Substitutions in a nanobody directed at a WGR domain-containing protein

An aspartate projecting from a helix marks the site on the target, a WGR domain-containing protein from Anaerostipes hadrus, and polar side chains of the starting nanobody converge on it. All structures and outcomes here come from structure prediction, and none has been tested experimentally.

Target sequence: MLIMLKEEDRVINTQCISEIFIRYDNKKCEYDLICTLNQAVSGCNQKVLGRFESQEDAAAILENIVNQYGRGQRIYKMGKK

Starting nanobody: QVQLVESGGGLVQAGGSLRLSCAASGSTDIVLRYGWYRQAPGKERELVAAIFVDNGYTYYADSVKGRFTISRDNAKNTVYLQMNSLKPEDTAVYYCAALDEYTFKNYWGQGTQVTVSS

Folding the sequences together gives this model.
Amino acid sequence: MLIMLKEEDRVINTQCISEIFIRYDNKKCEYDLICTLNQAVSGCNQKVLGRFESQEDAAAILENIVNQYGRGQRIYKMGKK
Amino acid sequence: QVQLVESGGGLVQAGGSLRLSCAASGSTDIVLRYGWYRQAPGKERELVAAIFVDNGYTYYADSVKGRFTISRDNAKNTVYLQMNSLKPEDTAVYYCAALDEYTFKNYWGQGTQVTVSS
Repeated sequence: MLIMLKEEDRVINTQCISEIFIRYDNKKCEYDLICTLNQAVSGCNQKVLGRFESQEDAAAILENIVNQYGRGQRIYKMGKK
Repeated sequence: QVQLVESGGGLVQAGGSLRLSCAASGSTDIVLRYGWYRQAPGKERELVAAIFVDNGYTYYADSVKGRFTISRDNAKNTVYLQMNSLKPEDTAVYYCAALDEYTFKNYWGQGTQVTVSS
């Protein structure tokens, strides 16, 4: 499945993701939905998929990603229809 | 700009039911997901239920699974929360929220009070 990050003109292939998780950013006071890439890009192997006001907002997005993957969807848009 | 107006709150006895409504207006085409949050006195606001606009996927907090149902009108401007088997711990102000698909920030309604007496 391809995850589209329209704000960054970027697409991530889920076959290149080892995990997706939620982490609190103390500096921004936000919950980050993060993927770990199998291969580093510009020396970084983590990419923020989205930044959310609450852990529950991020968790609901993560559950929707998993559901669309399980339904055989080929494209998931992180913020744009 | 998205405007949200909640209605349907009130006083109900434990084991009773309520249906909350949220009328959305304005730039609703930017909404990724509608949600119902609640906040009890002295507690943090929590996400209770959500519905995703594109695919209709529903999310529920564990504390309400099997008792609450979120739904959306086919006209796409009204979101409902059917609350069954209400408990005193469900007492809170319930807020409708619309998640912006670009910023991932919520637009909030004014809230509606739900009080469950034992």

Numbering runs sequentially along each chain, without an antibody scheme. The aspartate is target Asp57, which forms a salt bridge with binder Arg33 and hydrogen bonds with binder Tyr37 and Asn106. CDR2 lies along the same helix, while CDR3 reaches a neighbouring strand and the target's C-terminal loop. Each step alters the working design, the best found so far, and is compared with it.

The first step changes CDR2 tyrosine 59, which rests on target Ala60 and Glu63, to proline. Predicted binding is essentially unchanged, and the tyrosine stays. Proline only grazes Glu63, and binder Tyr57 loses its hydrogen bond to that residue, so these contacts appear dispensable.

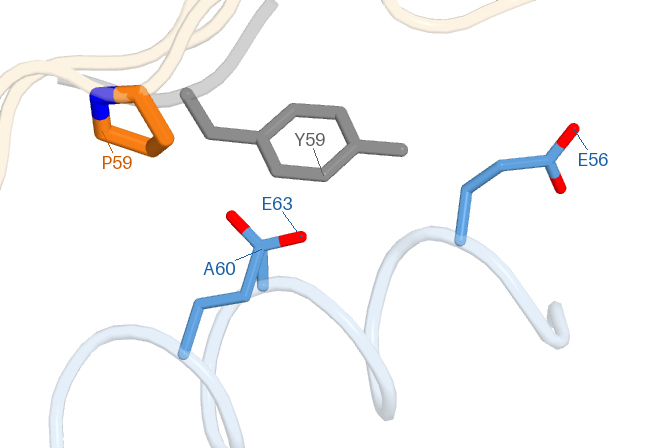
Tyrosine 59 to proline near target Ala60 and Glu63, with the old side chain gray, the new one orange and target residues blue. Each close-up shows one of several predicted models, with close polar atoms joined by dashes; only those that persist from model to model count as bonds in the text.

Next, CDR2 tyrosine 57 becomes glutamate. The tyrosine hydrogen-bonds to target Glu63 and lies against Glu63, Asn64 and Asn67. Computed binding goes down sharply, and the substitution is dropped. No reliable pose emerges, plausibly because a broad ring gives way to a negative charge beside Glu63.

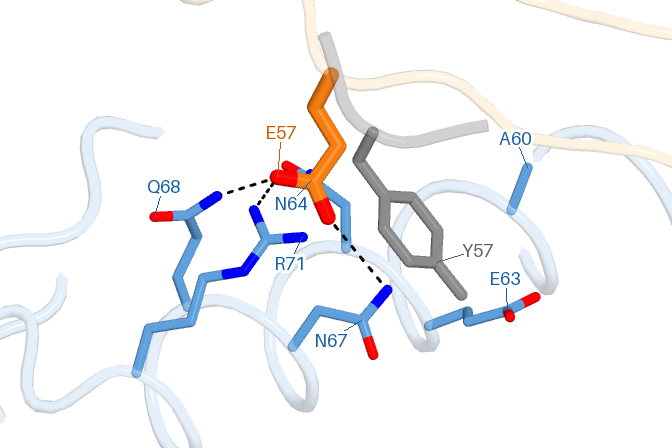
Tyrosine 57 to glutamate near target Glu63, Asn64 and Asn67.

The following step pairs phenylalanine 52 to valine with glutamate 101 to serine. The CDR2 phenylalanine covers target Ala60, Ile61 and Asn64, and the CDR3 glutamate touches Gly79. Predicted affinity decreases greatly, so neither is kept. The nanobody cannot be placed with confidence. Lost hydrophobic packing is a reasonable suspect, but the two effects cannot be separated.

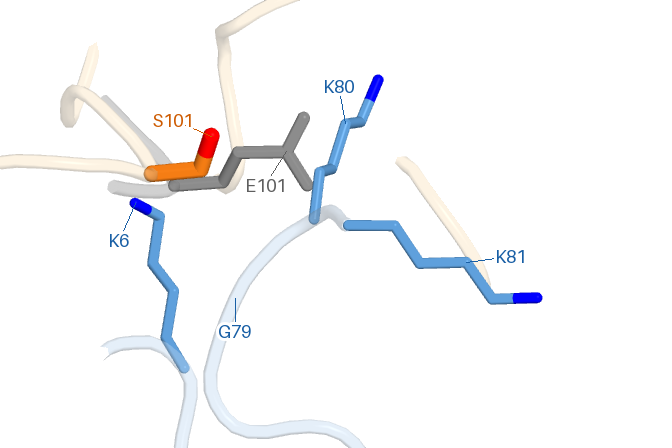
Glutamate 101 to serine near target Gly79, Lys80 and Lys81.

CDR2 asparagine 55, which hydrogen-bonds to target Asn64 and contacts Gln68, is changed to leucine. Predicted binding is strongly reduced, and asparagine remains. The pose is again uncertain. Leucine is similar in size but cannot hydrogen-bond through its side chain, which probably matters among these polar amides.

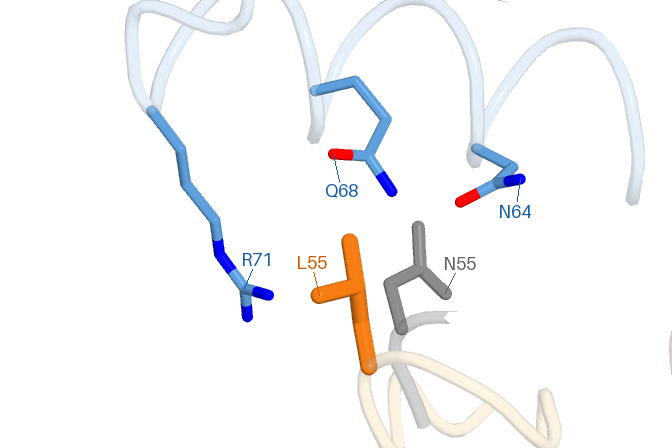
Asparagine 55 to leucine near target Asn64 and Gln68.

Asparagine 55 to threonine is then combined with aspartate 54 to asparagine, at a neighbouring position that only brushes target Lys81. Predicted affinity increases, and both substitutions enter the working design. Thr55 keeps the hydrogen bond to Asn64 and fits against Asn64, Gln68 and Tyr76. Asn54 bonds to the backbone of target Lys77 and touches Lys80. Binder Asp29 and Tyr37 also gain hydrogen bonds, to target Lys80 and Ser54 respectively. Threonine offers both a hydroxyl and a methyl, and asparagine can donate a bond that aspartate cannot, so either may contribute.

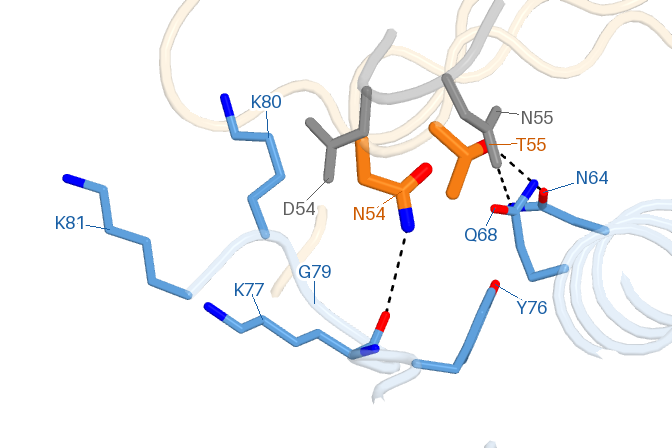
Aspartate 54 to asparagine and asparagine 55 to threonine near target Asn64, Gln68, Tyr76 and Lys77.

Threonine 55, with its bond to target Asn64 and its packing around Gln68 and Tyr76, next becomes tyrosine. Computed binding goes down, and threonine is retained. The tyrosine still meets Gln68 and Tyr76 and bonds to the Lys77 backbone, but binder Asn54 loses its own bond there. As with leucine, the link from position 55 to Asn64 is gone, suggesting that a short polar side chain suits it.

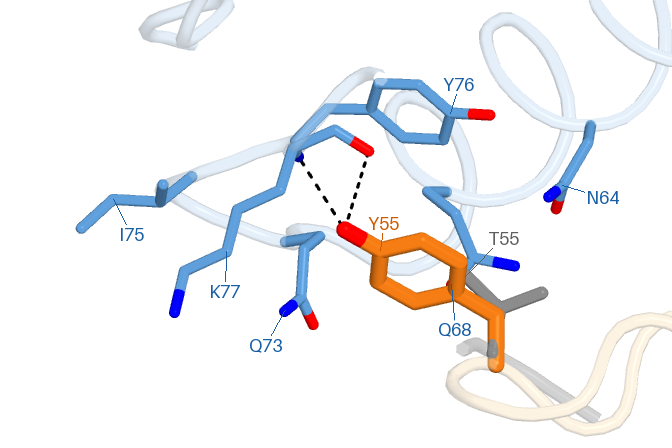
Threonine 55 to tyrosine near target Asn64, Gln68, Tyr76 and Lys77.

The next step makes aspartate 29 to tyrosine, isoleucine 30 to leucine and tyrosine 57 to lysine. In CDR1, Asp29 has a backbone hydrogen bond with target Lys80 and Ile30 skims it, while Tyr57 lies on the helix. Predicted binding is much reduced, and all are discarded. Lys57 forms a salt bridge with Glu63, but neither new CDR1 residue holds a stable contact. The pose shifts, bringing binder Leu32 onto the helix and taking Phe52 off target Ile61. The salt bridge apparently cannot offset the disruption, whichever substitution causes it.

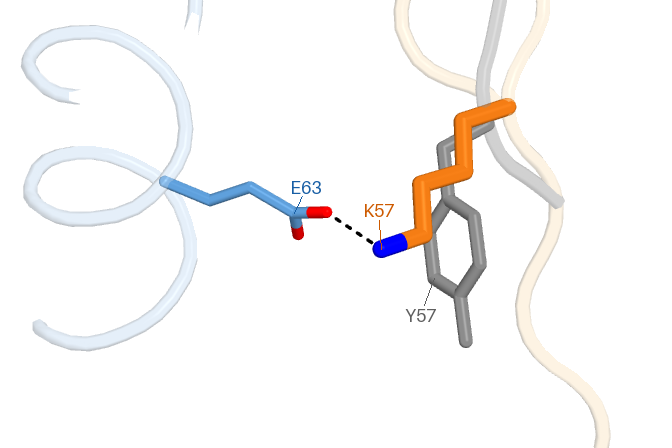
Tyrosine 57 to lysine near target Glu63, with the old binder laid onto the new pose.

Glutamate 101, which by now lies against target Lys80 and bonds to its backbone, is changed to glycine. Predicted binding is improved, and glycine is carried forward. It makes a backbone-to-backbone hydrogen bond with Lys80. Binder Tyr102 gains a backbone bond with target Lys6 and packing on Lys81, and Phe104 reaches Lys6, although Asn54 loses its bond to Lys77. Removing the side chain probably lets CDR3 settle closer to the target loop.

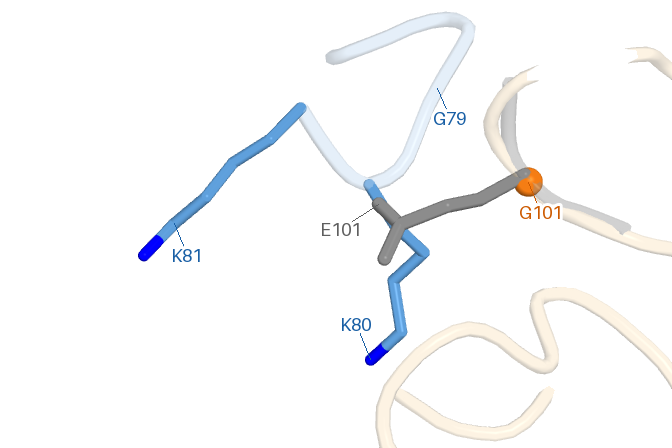
Glutamate 101 to glycine near target Gly79, Lys80 and Lys81.

Further along CDR3, lysine 105 rests on target Glu53 and is replaced by tyrosine. Predicted affinity decreases, so lysine stays. The tyrosine keeps that contact and hydrogen-bonds to target Glu30, but a positive charge likely suits these acidic neighbours better.

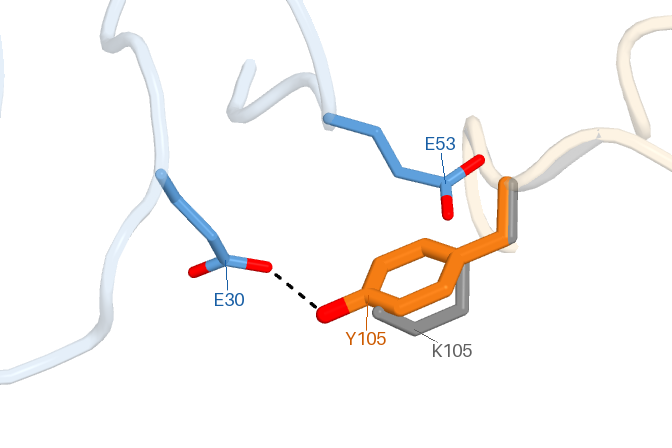
Lysine 105 to tyrosine near target Glu30 and Glu53.

Glycine 101, paired with the target Lys80 backbone, then becomes tryptophan. Computed binding goes down steeply, and the substitution is rejected. The ring spreads over Gly79, Lys80 and Lys81, but the backbone pairing disappears, as do the contacts of binder Tyr102 with Lys81 and Phe104 with Gly79. Its bulk seems to hold the loops apart.

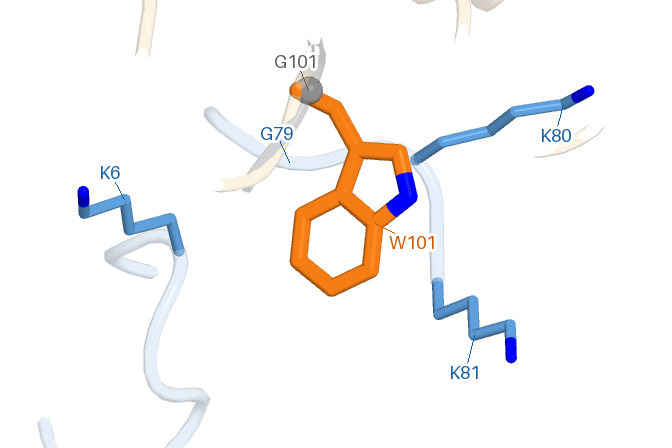
Glycine 101 to tryptophan near target Gly79, Lys80 and Lys81.

Aspartate 29, at this stage only fleetingly in contact with target Lys80, is lengthened to glutamate. Predicted affinity is about the same, and aspartate remains. Glutamate makes equally little contact, as expected for a conservative change at the rim.

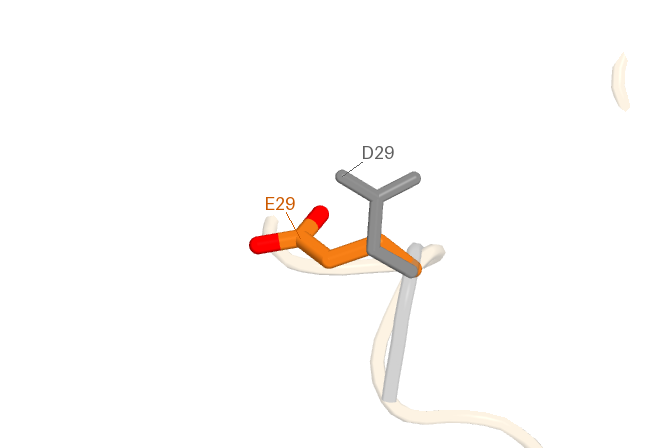
Aspartate 29 to glutamate, with no target residue close enough to draw.

Isoleucine 30 to serine, valine 53 to isoleucine and tyrosine 57 to phenylalanine are made together. Ile30 and Val53 lightly touch target Lys80, and Tyr57 has its helix contacts and its bond to Glu63. Computed binding goes up, and all three join the working design. Ser30 remains peripheral, Ile53 now presses on Lys80, and Phe57 keeps the helix packing without the hydrogen bond. Binder Asn54 bonds to Asn64 and the Lys77 backbone, and Thr55 regains contact with Tyr76. CDR2 may be better seated, though this step credits no single substitution.

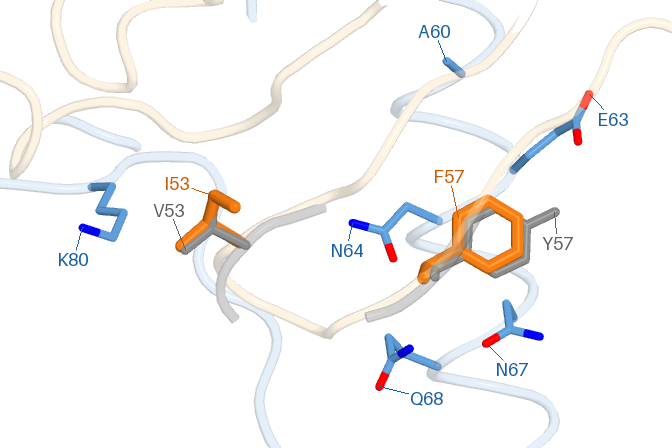
Tyrosine 57 to phenylalanine and valine 53 to isoleucine near target Glu63, Asn64, Asn67 and Lys80.

Phenylalanine 57, lying across target Glu63, Asn64 and Asn67, is changed to proline. Predicted binding is greatly reduced, and proline is not adopted. It makes no lasting contact, and binder Asn54 loses its bonds to Asn64 and Lys77. Proline removes the aromatic surface and may also distort CDR2.

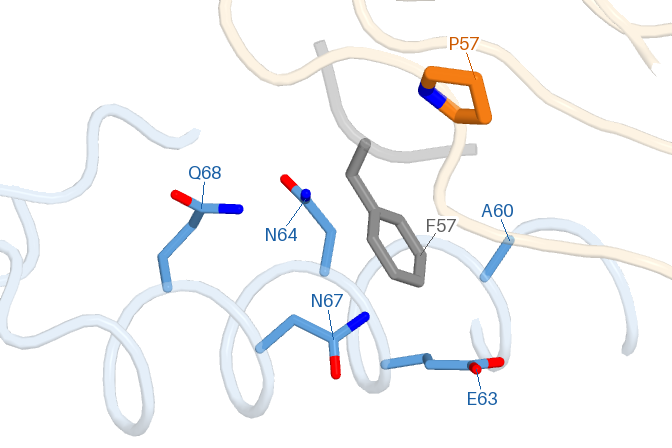
Phenylalanine 57 to proline near target Glu63, Asn64 and Asn67.

Glycine 101, still paired with the target Lys80 backbone, is returned to glutamate. Predicted affinity decreases, and glycine stays. Glutamate forms a salt bridge with target Lys6 and bonds to the Lys80 backbone, but binder Tyr102, Phe104 and Asn106 lose contacts with Lys6, Gly79 and Glu53 respectively. Even a complementary charge appears to cost more in loop fit than it supplies.

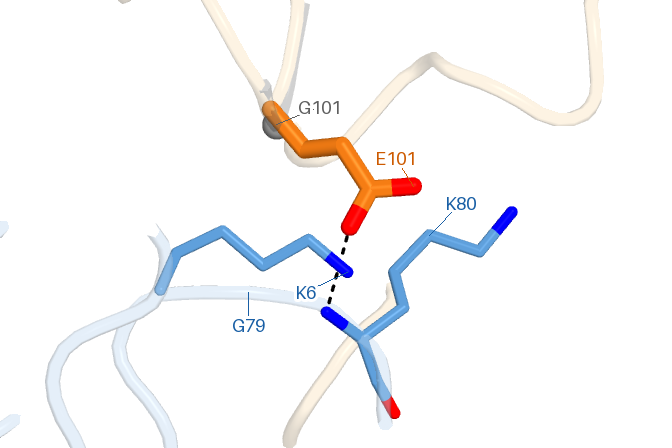
Glycine 101 to glutamate near target Lys6, Gly79 and Lys80.

Phenylalanine 52 to aspartate is then paired with glycine 101 to aspartate, altering both the ring over target Ala60, Ile61 and Asn64 and the partner of Lys80. Computed binding goes down by a large margin, and neither is kept. Asp52 bonds to Asn64 and Asp101 forms a salt bridge with Lys6, but binder Asn54 loses its hydrogen bonds and Thr55 leaves Tyr76. A charge beside a hydrophobic patch and a side chain at 101 could both be responsible.

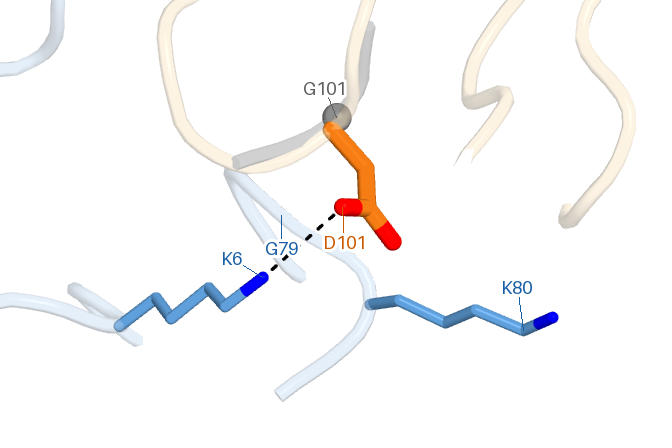
Glycine 101 to aspartate near target Lys6, Gly79 and Lys80.

Phenylalanine 57, on target Glu63, Asn64 and Asn67, is returned to tyrosine. Predicted binding is effectively unchanged, so phenylalanine remains. The hydroxyl restores the bond to Glu63 with the same packing. The ring therefore seems to be what matters, and the earlier gain probably owes more to Ile53, Ser30 or both.

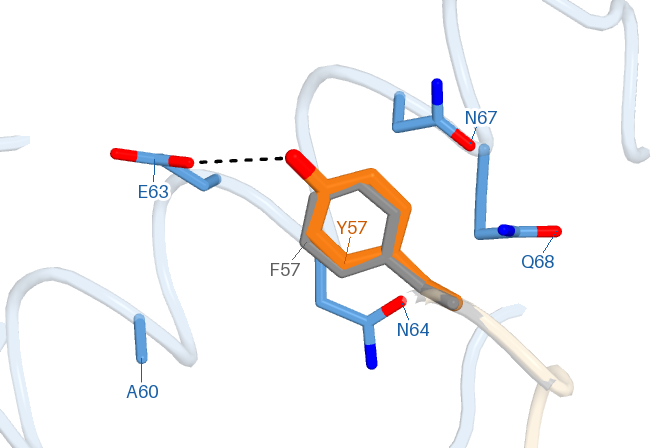
Phenylalanine 57 to tyrosine near target Glu63, Asn64 and Asn67.

The best design carries Ser30, Ile53, Asn54, Thr55, Phe57 and Gly101. Its predicted binding is far better than that of the start, and its interface is modelled with confidence.

Final nanobody: QVQLVESGGGLVQAGGSLRLSCAASGSTDSVLRYGWYRQAPGKERELVAAIFINTGFTYYADSVKGRFTISRDNAKNTVYLQMNSLKPEDTAVYYCAALDGYTFKNYWGQGTQVTVSS

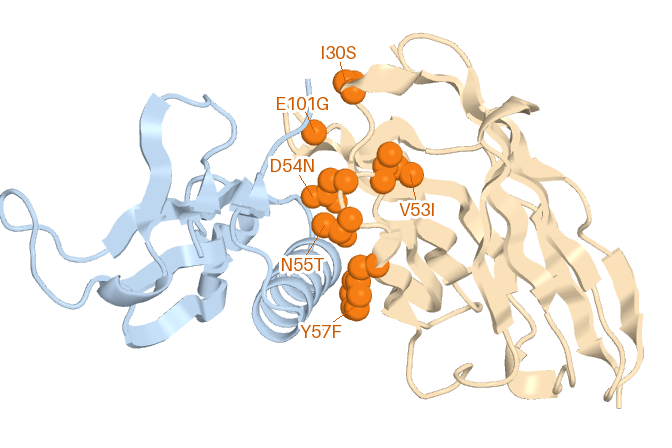
The final complex, with the target pale blue, the binder pale orange and side chains that differ from the start as orange spheres.

On the target helix, the predictions favor an aromatic ring at binder position 57 and a small hydrogen-bonding residue at 55 facing Asn64, alongside Asn54 and Ile53. They also support keeping Phe52 over Ala60 and Ile61, although it is only varied in combination. In CDR3 they favor glycine at 101 against the Lys80 backbone, and lysine at 105 near target Glu30 and Glu53. Binder Arg33, Tyr37 and Asn106 around target Asp57, and Phe104 on target Gly50, Phe52 and Met78, belong to the interface but are never varied. Positions 29 and 59 each tolerate a substitution. The changes to avoid are glutamate or proline at 57, leucine or tyrosine at 55, tyrosine at 105, and a side chain at 101, even one that adds a salt bridge.